Comparing minibinder variants against D,D-heptose 1,7-bisphosphate phosphatase

The target is D,D-heptose 1,7-bisphosphate phosphatase from Bacteroidota.

Target sequence: MVRNVIFLDRDGVINNNSLYYVYKPQDVVFNDGVFETLNIIQQKGFEYIVISNQSGISKGIYSKHDVEKVHNFMKQEFNKHSINILEFYYCTHHPEVENCLCRKPQTLLIEKAVARFNIDVSQSYFVGDKQTDLETAVNYGITPVLIEPNSNLKTIIGKIKFES

Starting binder sequence: MLTEVERFDNALNKFGIDITKYTDEEIIEGARQALKDSLNNEPDDAEFIEYQLGRYKVLLKKLKALQ

The predicted pose of the binder on its target:
């Protein structure tokens, strides 16, 4: 089964990032248009994978368990809207603390997703709000869609090519 | 735009690995540990790690051939 995927950054795309570190379910504020937009795009044959840098873990601000609670909460909220997230991948590292292969703009987490899910990269997109997201997409060779942080996600619809 | 070999070279440099000082096996074993550390927020990825190491072996040979 070949999949068309929208890769999504988490903070600033899915959820408001004004708190900088969002690691408690009660602090998650979904950005405007997220559920409506992802429903529209999913009905056009796309699926979703979340890729994020969660460097607060290596800085000791929150734990891997905290991040997984947030991801489970988000998955449940998406399921209420009939939106399926295939997987949440995240980097736990901060470059001031440790070296890794997975922190964006490195492409390891996309590579893992493509190997696991049989993704058609040519029909897939990476949506992000930061230069590092653009660089990740370019480094891997997947079409980037850059948005303003915390903007209404509906703006991406015109930037994605749907089957005619 | 960076090629796959260039990205691999950048990763080696980030970890401070001089490919002229180490055998391929030594570099690949170091890469195994770096992959384990980088994927530690996921369920057991042993199968993906071996797949990725196979790719790294090819890239390492290409990189050394450019020396």
């Amino acid at each position: 089964m070949v999949r068309n995927v929208i890769f999504l950054d988490r903070d600033g795309v899915i959820n408001n990032n004004s708190l900088y570190y969002v690691y408690k379910p009660q602090d998650v504020v979904f950005n405007d248009g997220v559920f409506e937009t992802l429903n529209i795009i999913q009905q056009k044959g796309f699926e979703y994978i979340v890729i994020s840098n969660q460097s607060g873990i290596s800085k000791g601000i929150y734990s891997k368990h905290d991040v997984e609670k947030v991801h489970n909460f988000m998955k449940q909220e998406f399921n209420k809207h009939s939106i399926n997230i295939l997987e949440f991948y995240y980097c736990t590292h901060h470059p001031e603390v440790e070296n890794c292969l997975c922190r964006k703009p490195q492409t390891l987490l996309i590579e893992k997703a493509v190997a696991r899910f049989n993704i058609d990269v040519s029909q897939s997109y990476f949506v992000g709000d930061k230069q590092t997201d653009l660089e990740t997409a370019v480094n891997y060779g997947i079409t980037p869609v850059l948005i303003e942080p915390n903007s209404n996600l509906k703006t991406i619809i015109g930037k994605i090519k749907f089957e005619s | 735009m960076l090629t796959e070999v260039e990205r691999f070279d950048n990763a080696l440099n980030k970890f401070g690995i001089d490919i002229t000082k180490y055998t391929d096996e030594e570099i690949i074993e170091g890469a195994r540990q770096a992959l384990k550390d980088s994927l530690n927020n996921e369920p057991d990825d042993a199968e993906f790690i071996e797949y990725q190491l196979g790719r790294y072996k090819v890239l390492l040979k290409k990189l050394k051939a450019l020396q």

All structures and outcomes here are computed rather than measured, with each design judged on its predicted interface.

The first design carries E42F and comes out far behind the start in the prediction. Binder Glu42, in helix 3, forms a salt bridge with target Lys112 but also lies near the like charge of target Glu87. Phenylalanine removes both the attraction and the repulsion, and the binder no longer settles into a reliable pose. The start remains the current lead.

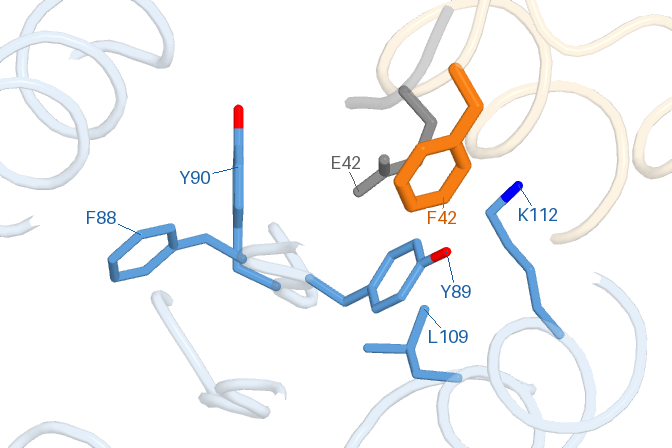
E42F near target Phe88, Tyr89 and Lys112, with the old side chain gray, the new one orange and target residues blue. Here and below, any dashes link polar atoms that lie close in one sampled model; the description keeps to bonds found in a majority of the models.

Together, D37Q and E42Y are predicted to be helpful. Binder Gln37, in helix 2, keeps its backbone hydrogen bond to target His93 and adds a hydrogen bond to the backbone of target Asn99. Binder Tyr42 gives up the salt bridge, but rests against target Tyr89 and hydrogen-bonds to the backbone of target Phe88. Elsewhere, binder Leu2 gains a backbone-to-backbone hydrogen bond with target Asn139, while binder Arg7 leaves that residue for a salt bridge with target Glu111. Glutamine's reach and tyrosine's hydroxyl may both contribute, though neither is tested alone. This design becomes the current lead.

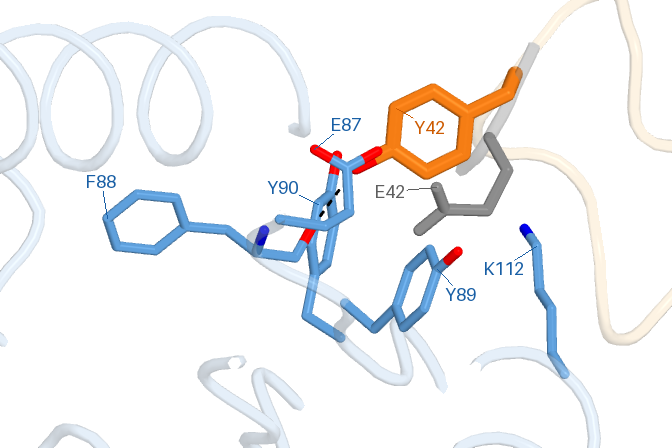
E42Y beside target Glu87, Phe88, Tyr89 and Lys112.

Adding M1A and R55D is predicted to be very harmful, and no dependable binding pose emerges. In the current lead, binder Met1 lies against target Gly141, and binder Arg55, in helix 3, just grazes target Glu111. Alanine shortens the terminal side chain, while aspartate puts a negative charge near that glutamate. Repulsion is a plausible cause, but the effects are not separated.

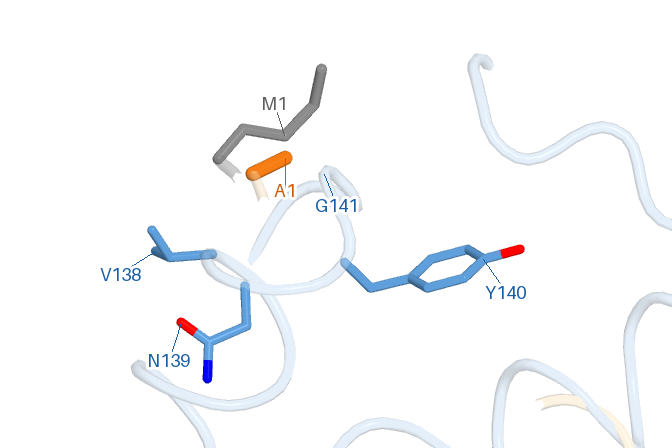
M1A laid onto the earlier design's pose, near target Val138, Asn139, Tyr140 and Gly141.

M1G alone is predicted to be harmless, finishing about level with the current lead. Glycine loses the packing against target Gly141 and only brushes target Val138 and Asn139, while binder Arg7 regains its hydrogen bond to the latter's backbone. Since the methionine is dispensable here, R55D looks the likelier problem in the previous design. M1G is not carried forward.

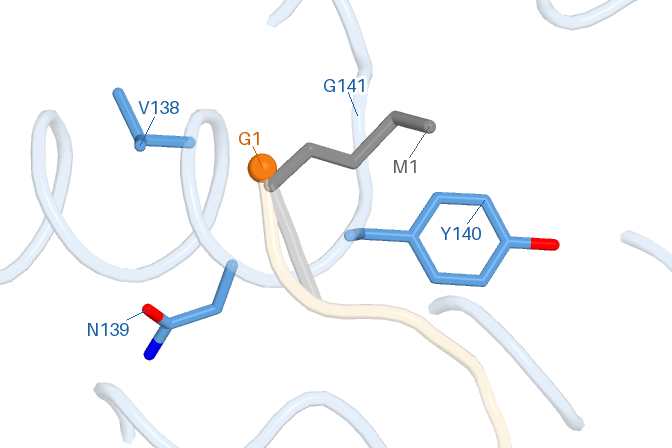
M1G alongside target Val138, Asn139 and Gly141.

With K14A and L35Y, the design falls far behind in the prediction. Binder Lys14, in helix 1, packs against target Asn99 and Gln106, and its backbone hydrogen-bonds to the former. Binder Leu35, in helix 2, meets target Leu101 and Leu108. Alanine may sacrifice useful packing, and tyrosine may be too large or polar for the leucine patch, but the variant cannot be placed confidently enough to check either idea.

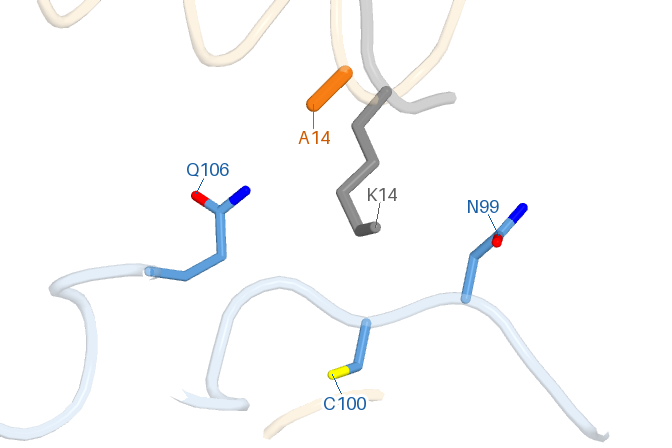
K14A near target Asn99, Cys100 and Gln106.

The pair K14Y and D45Q is predicted to be strongly harmful. Binder Tyr14 still touches target Asn99, but loses the backbone hydrogen bond and the contact with target Gln106. In helix 3, the salt bridge from binder Asp45 to target Lys112 becomes a hydrogen bond from neutral glutamine. The bonds from binder Leu2 to target Asn139 and from binder Arg7 to target Glu111 also disappear, and new hydrogen bonds elsewhere apparently do not compensate.

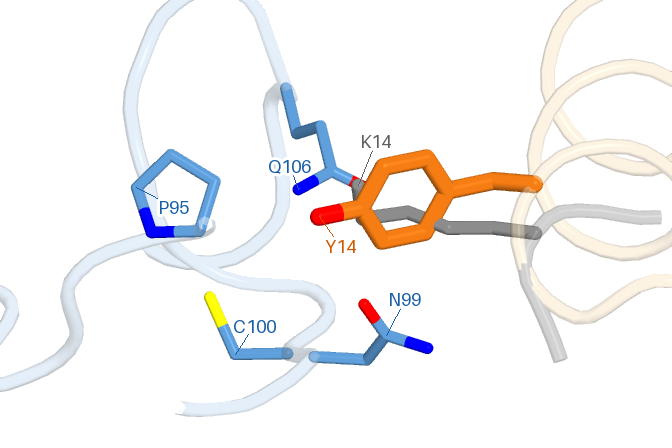
K14Y with target Pro95, Asn99, Cys100 and Gln106.

A34L comes out behind the current lead in the prediction. Binder Ala34, in helix 2, sits against target Leu101, and leucine keeps that contact while also reaching target Asn99. Binder Arg55 gains a salt bridge to target Glu111, but binder Leu2 loses its hold on target Asn139, and binder Arg7 comes off target Thr107. The extra bulk may shift the binder, adding local contact at a cost elsewhere.

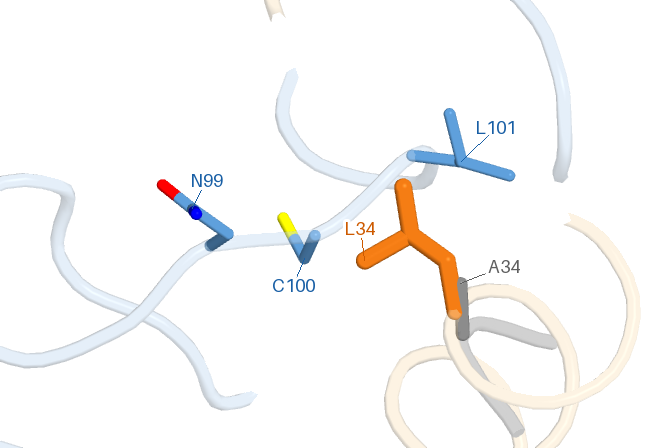
A34L next to target Asn99, Cys100 and Leu101.

Combining S38F with D45W is predicted to be very harmful, leaving the binder without a convincing pose. Binder Ser38, in helix 2, fits against target Leu101 and Cys102 and hydrogen-bonds to the leucine's backbone. A phenylalanine side chain cannot make that bond and probably crowds the loop, while tryptophan removes the charge that pairs with target Lys112. Either could be responsible.

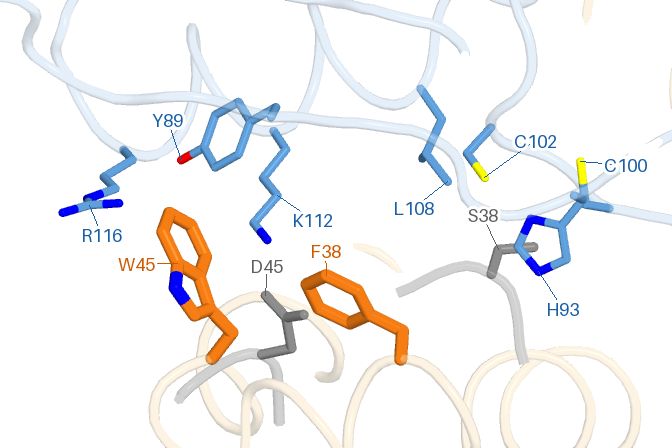
S38F and D45W laid onto the earlier design's pose, with target residues including His93, Cys102, Leu108 and Lys112.

The replacement K62E comes out ahead in the prediction. Neither lysine nor glutamate at this helix 3 position makes a lasting contact with the target, so direct contacts do not explain the gain. Elsewhere, binder Ala11 and Lys14 now pack against target Leu101, and the lysine leaves target Gln106. An indirect effect of charge or helix positioning is possible. The current lead now carries D37Q, E42Y and K62E.

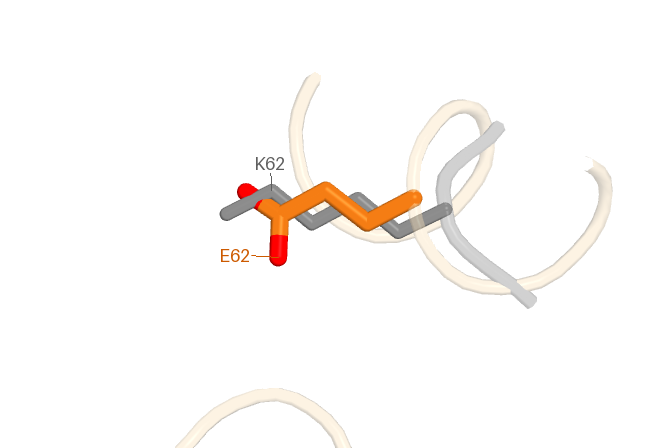
K62E, with no target residue close enough to be drawn.

On this new background, M1G is predicted to be harmful. Methionine's packing against target Gly141 gives way to glancing contacts with target Val138, Asn139 and Gly141. Binder Ala11 and Lys14 also lose their new contacts with target Leu101, which may be why a previously neutral replacement now has a cost.

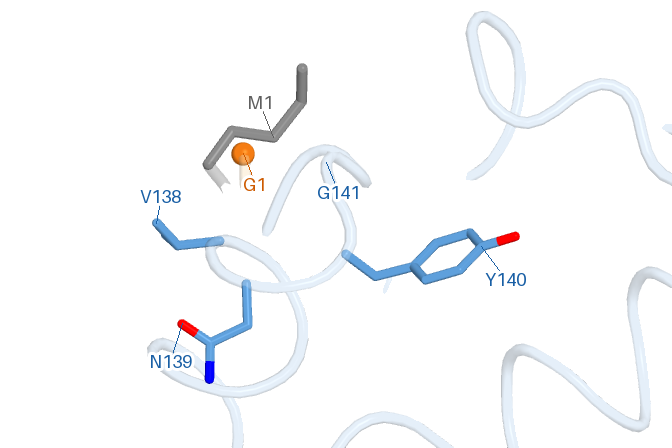
M1G near target Val138, Asn139, Tyr140 and Gly141.

D45F puts the design behind the current lead in the prediction. Where binder Asp45 forms a salt bridge with target Lys112, phenylalanine only skims the lysine. Binder Asn40 also loses a backbone hydrogen bond to target Lys64. This single replacement suggests that hydrophobic bulk is a poor substitute for the charge pair.

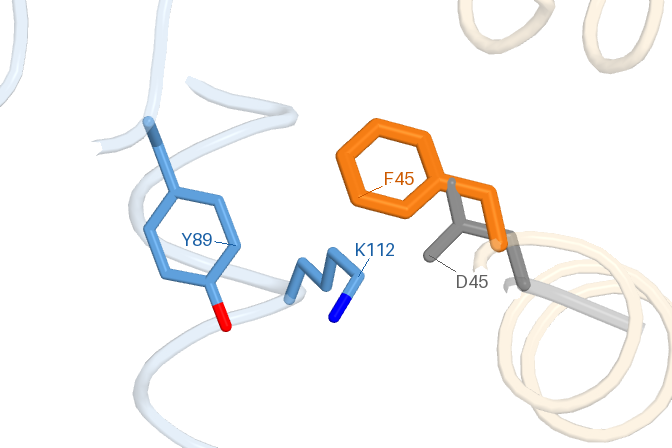
D45F beside target Tyr89 and Lys112.

A design with R7W and L39I lands far behind in the prediction. Binder Arg7, in helix 1, pairs with target Glu111 and lies against target Tyr140, whereas tryptophan manages only a faint contact with target Leu101. Binder Met1 and Leu2 lose their contacts too, although binder Arg55 picks up a salt bridge to the glutamate. In the binder's loop, Ile39 meets target Leu108 as leucine does, so the contacts point toward R7W without proving it responsible.

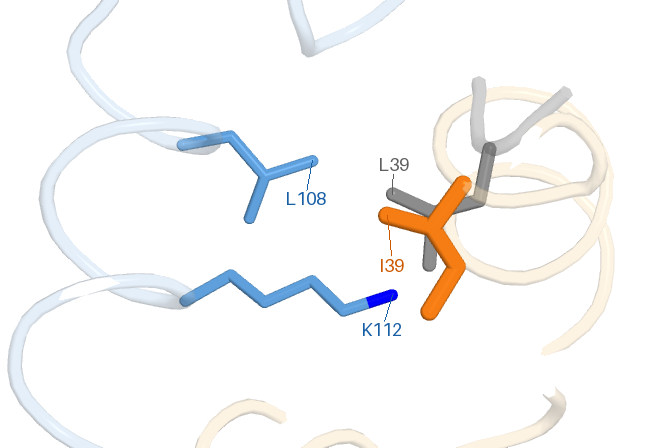
L39I with target Leu108 and Lys112.

D45R is predicted to be harmful. The salt bridge to target Lys112 disappears, and the arginine finds no stable partner, as might be expected of a positive side chain near a lysine. Binder Asn41 and Tyr42 gain contacts, but binder Ala11 leaves target Leu101 and binder Asn40 loses its bond to target Lys64.

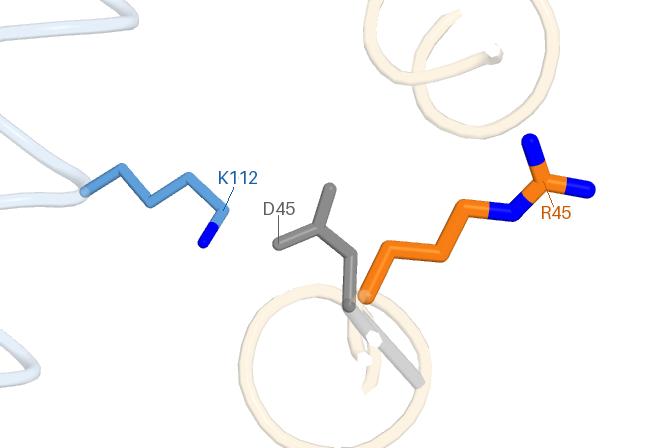
D45R near target Lys112.

K14R together with L39V comes out behind in the prediction. Binder Arg14 preserves the contacts with target Asn99 but packs against target Gln106 instead of Leu101, which binder Ala11 also leaves. Binder Val39 still reaches target Leu108 with a smaller side chain. Thinner coverage of these two target leucines could explain the result, though neither replacement is isolated.

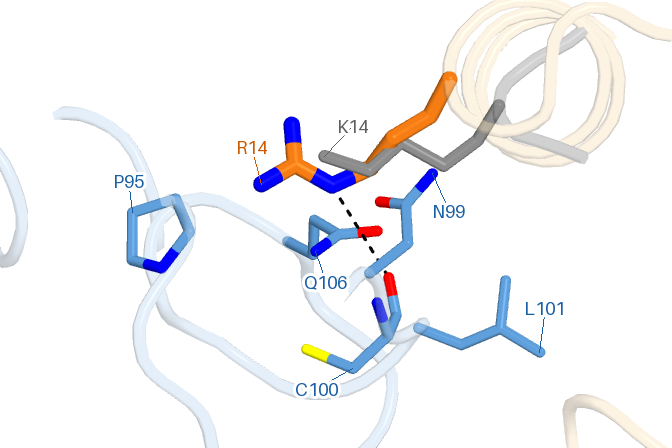
K14R among target Asn99, Leu101 and Gln106.

For M1V with F48D, the predicted effect is strongly harmful. Binder Val1 retains the contact with target Gly141. Binder Phe48, in helix 3, spreads across target Leu108, Glu111, Lys112 and Ala115, whereas aspartate reaches only the lysine and forms a salt bridge with it. Binder Lys14 also loses its grip on target Asn99. The new charge pair probably cannot make up for the ring's broad packing.

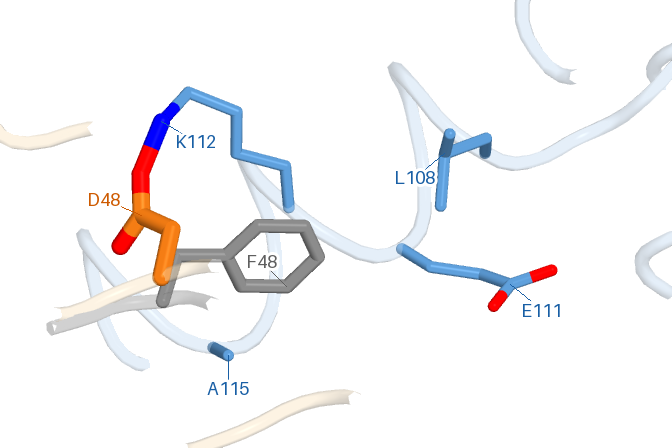
F48D facing target Leu108, Glu111, Lys112 and Ala115.

F15T leaves the design behind the current lead in the prediction. Binder Phe15, in helix 1, covers target Asn99, Cys100 and Leu101, while threonine scarcely reaches the leucine. Binder Ala11 comes off that leucine as well, and binder Lys14 comes off target Asn99, suggesting that the ring helps seat this stretch of helix.

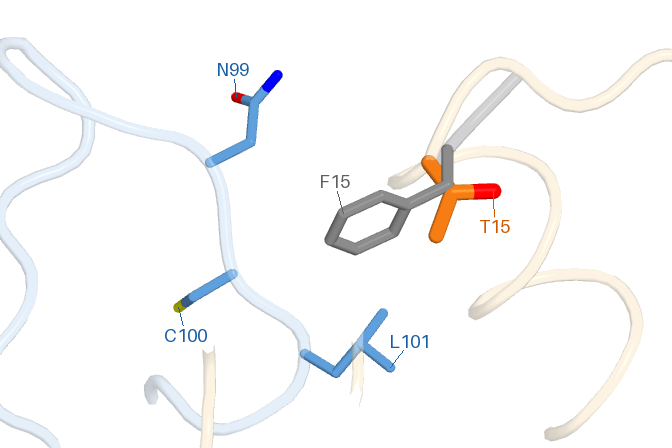
F15T beside target Asn99, Cys100 and Leu101.

The best design overall carries D37Q, E42Y and K62E. It comes out far ahead of the start in the prediction, and its interface is modelled with confidence.

Final binder sequence: MLTEVERFDNALNKFGIDITKYTDEEIIEGARQALKQSLNNYPDDAEFIEYQLGRYKVLLKELKALQ

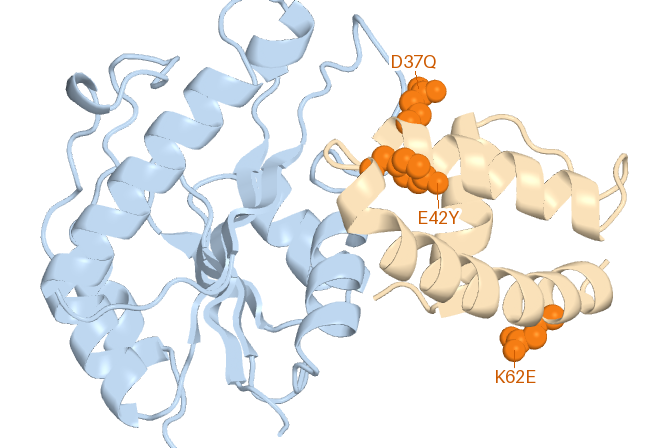
The final complex, with the target pale blue, the binder pale orange and the side chains changed by D37Q, E42Y and K62E as orange spheres.

The predictions favor a binder that covers target Leu101 and Leu108 with nonpolar surface. Binder Ala11, Lys14 and Phe15 meet the first, and binder Leu35, Leu39 and Phe48 meet the second, with aromatic rings at 15 and 48 giving broad coverage. Around this patch they favor complementary charges, with binder Arg7 facing target Glu111 and binder Asp45 facing target Lys112. Polar side chains at binder Gln37, Ser38 and Asn40 bond to the target's backbone, while binder Met1 and Leu2 hold the region around target Asn139. Binder Tyr42 is supported only in combination with Gln37, and binder Glu62 appears to help indirectly.

The predictions disfavor removing the negative charge at binder position 45, shrinking the ring at 15 to threonine, enlarging 34 to leucine and putting phenylalanine at 42. Glycine at position 1 is also costly once binder Glu62 is present. With less certainty, because the replacements come in pairs, they argue against bulky rings at binder positions 7, 14, 35 and 38, and against aspartate at 48 or 55.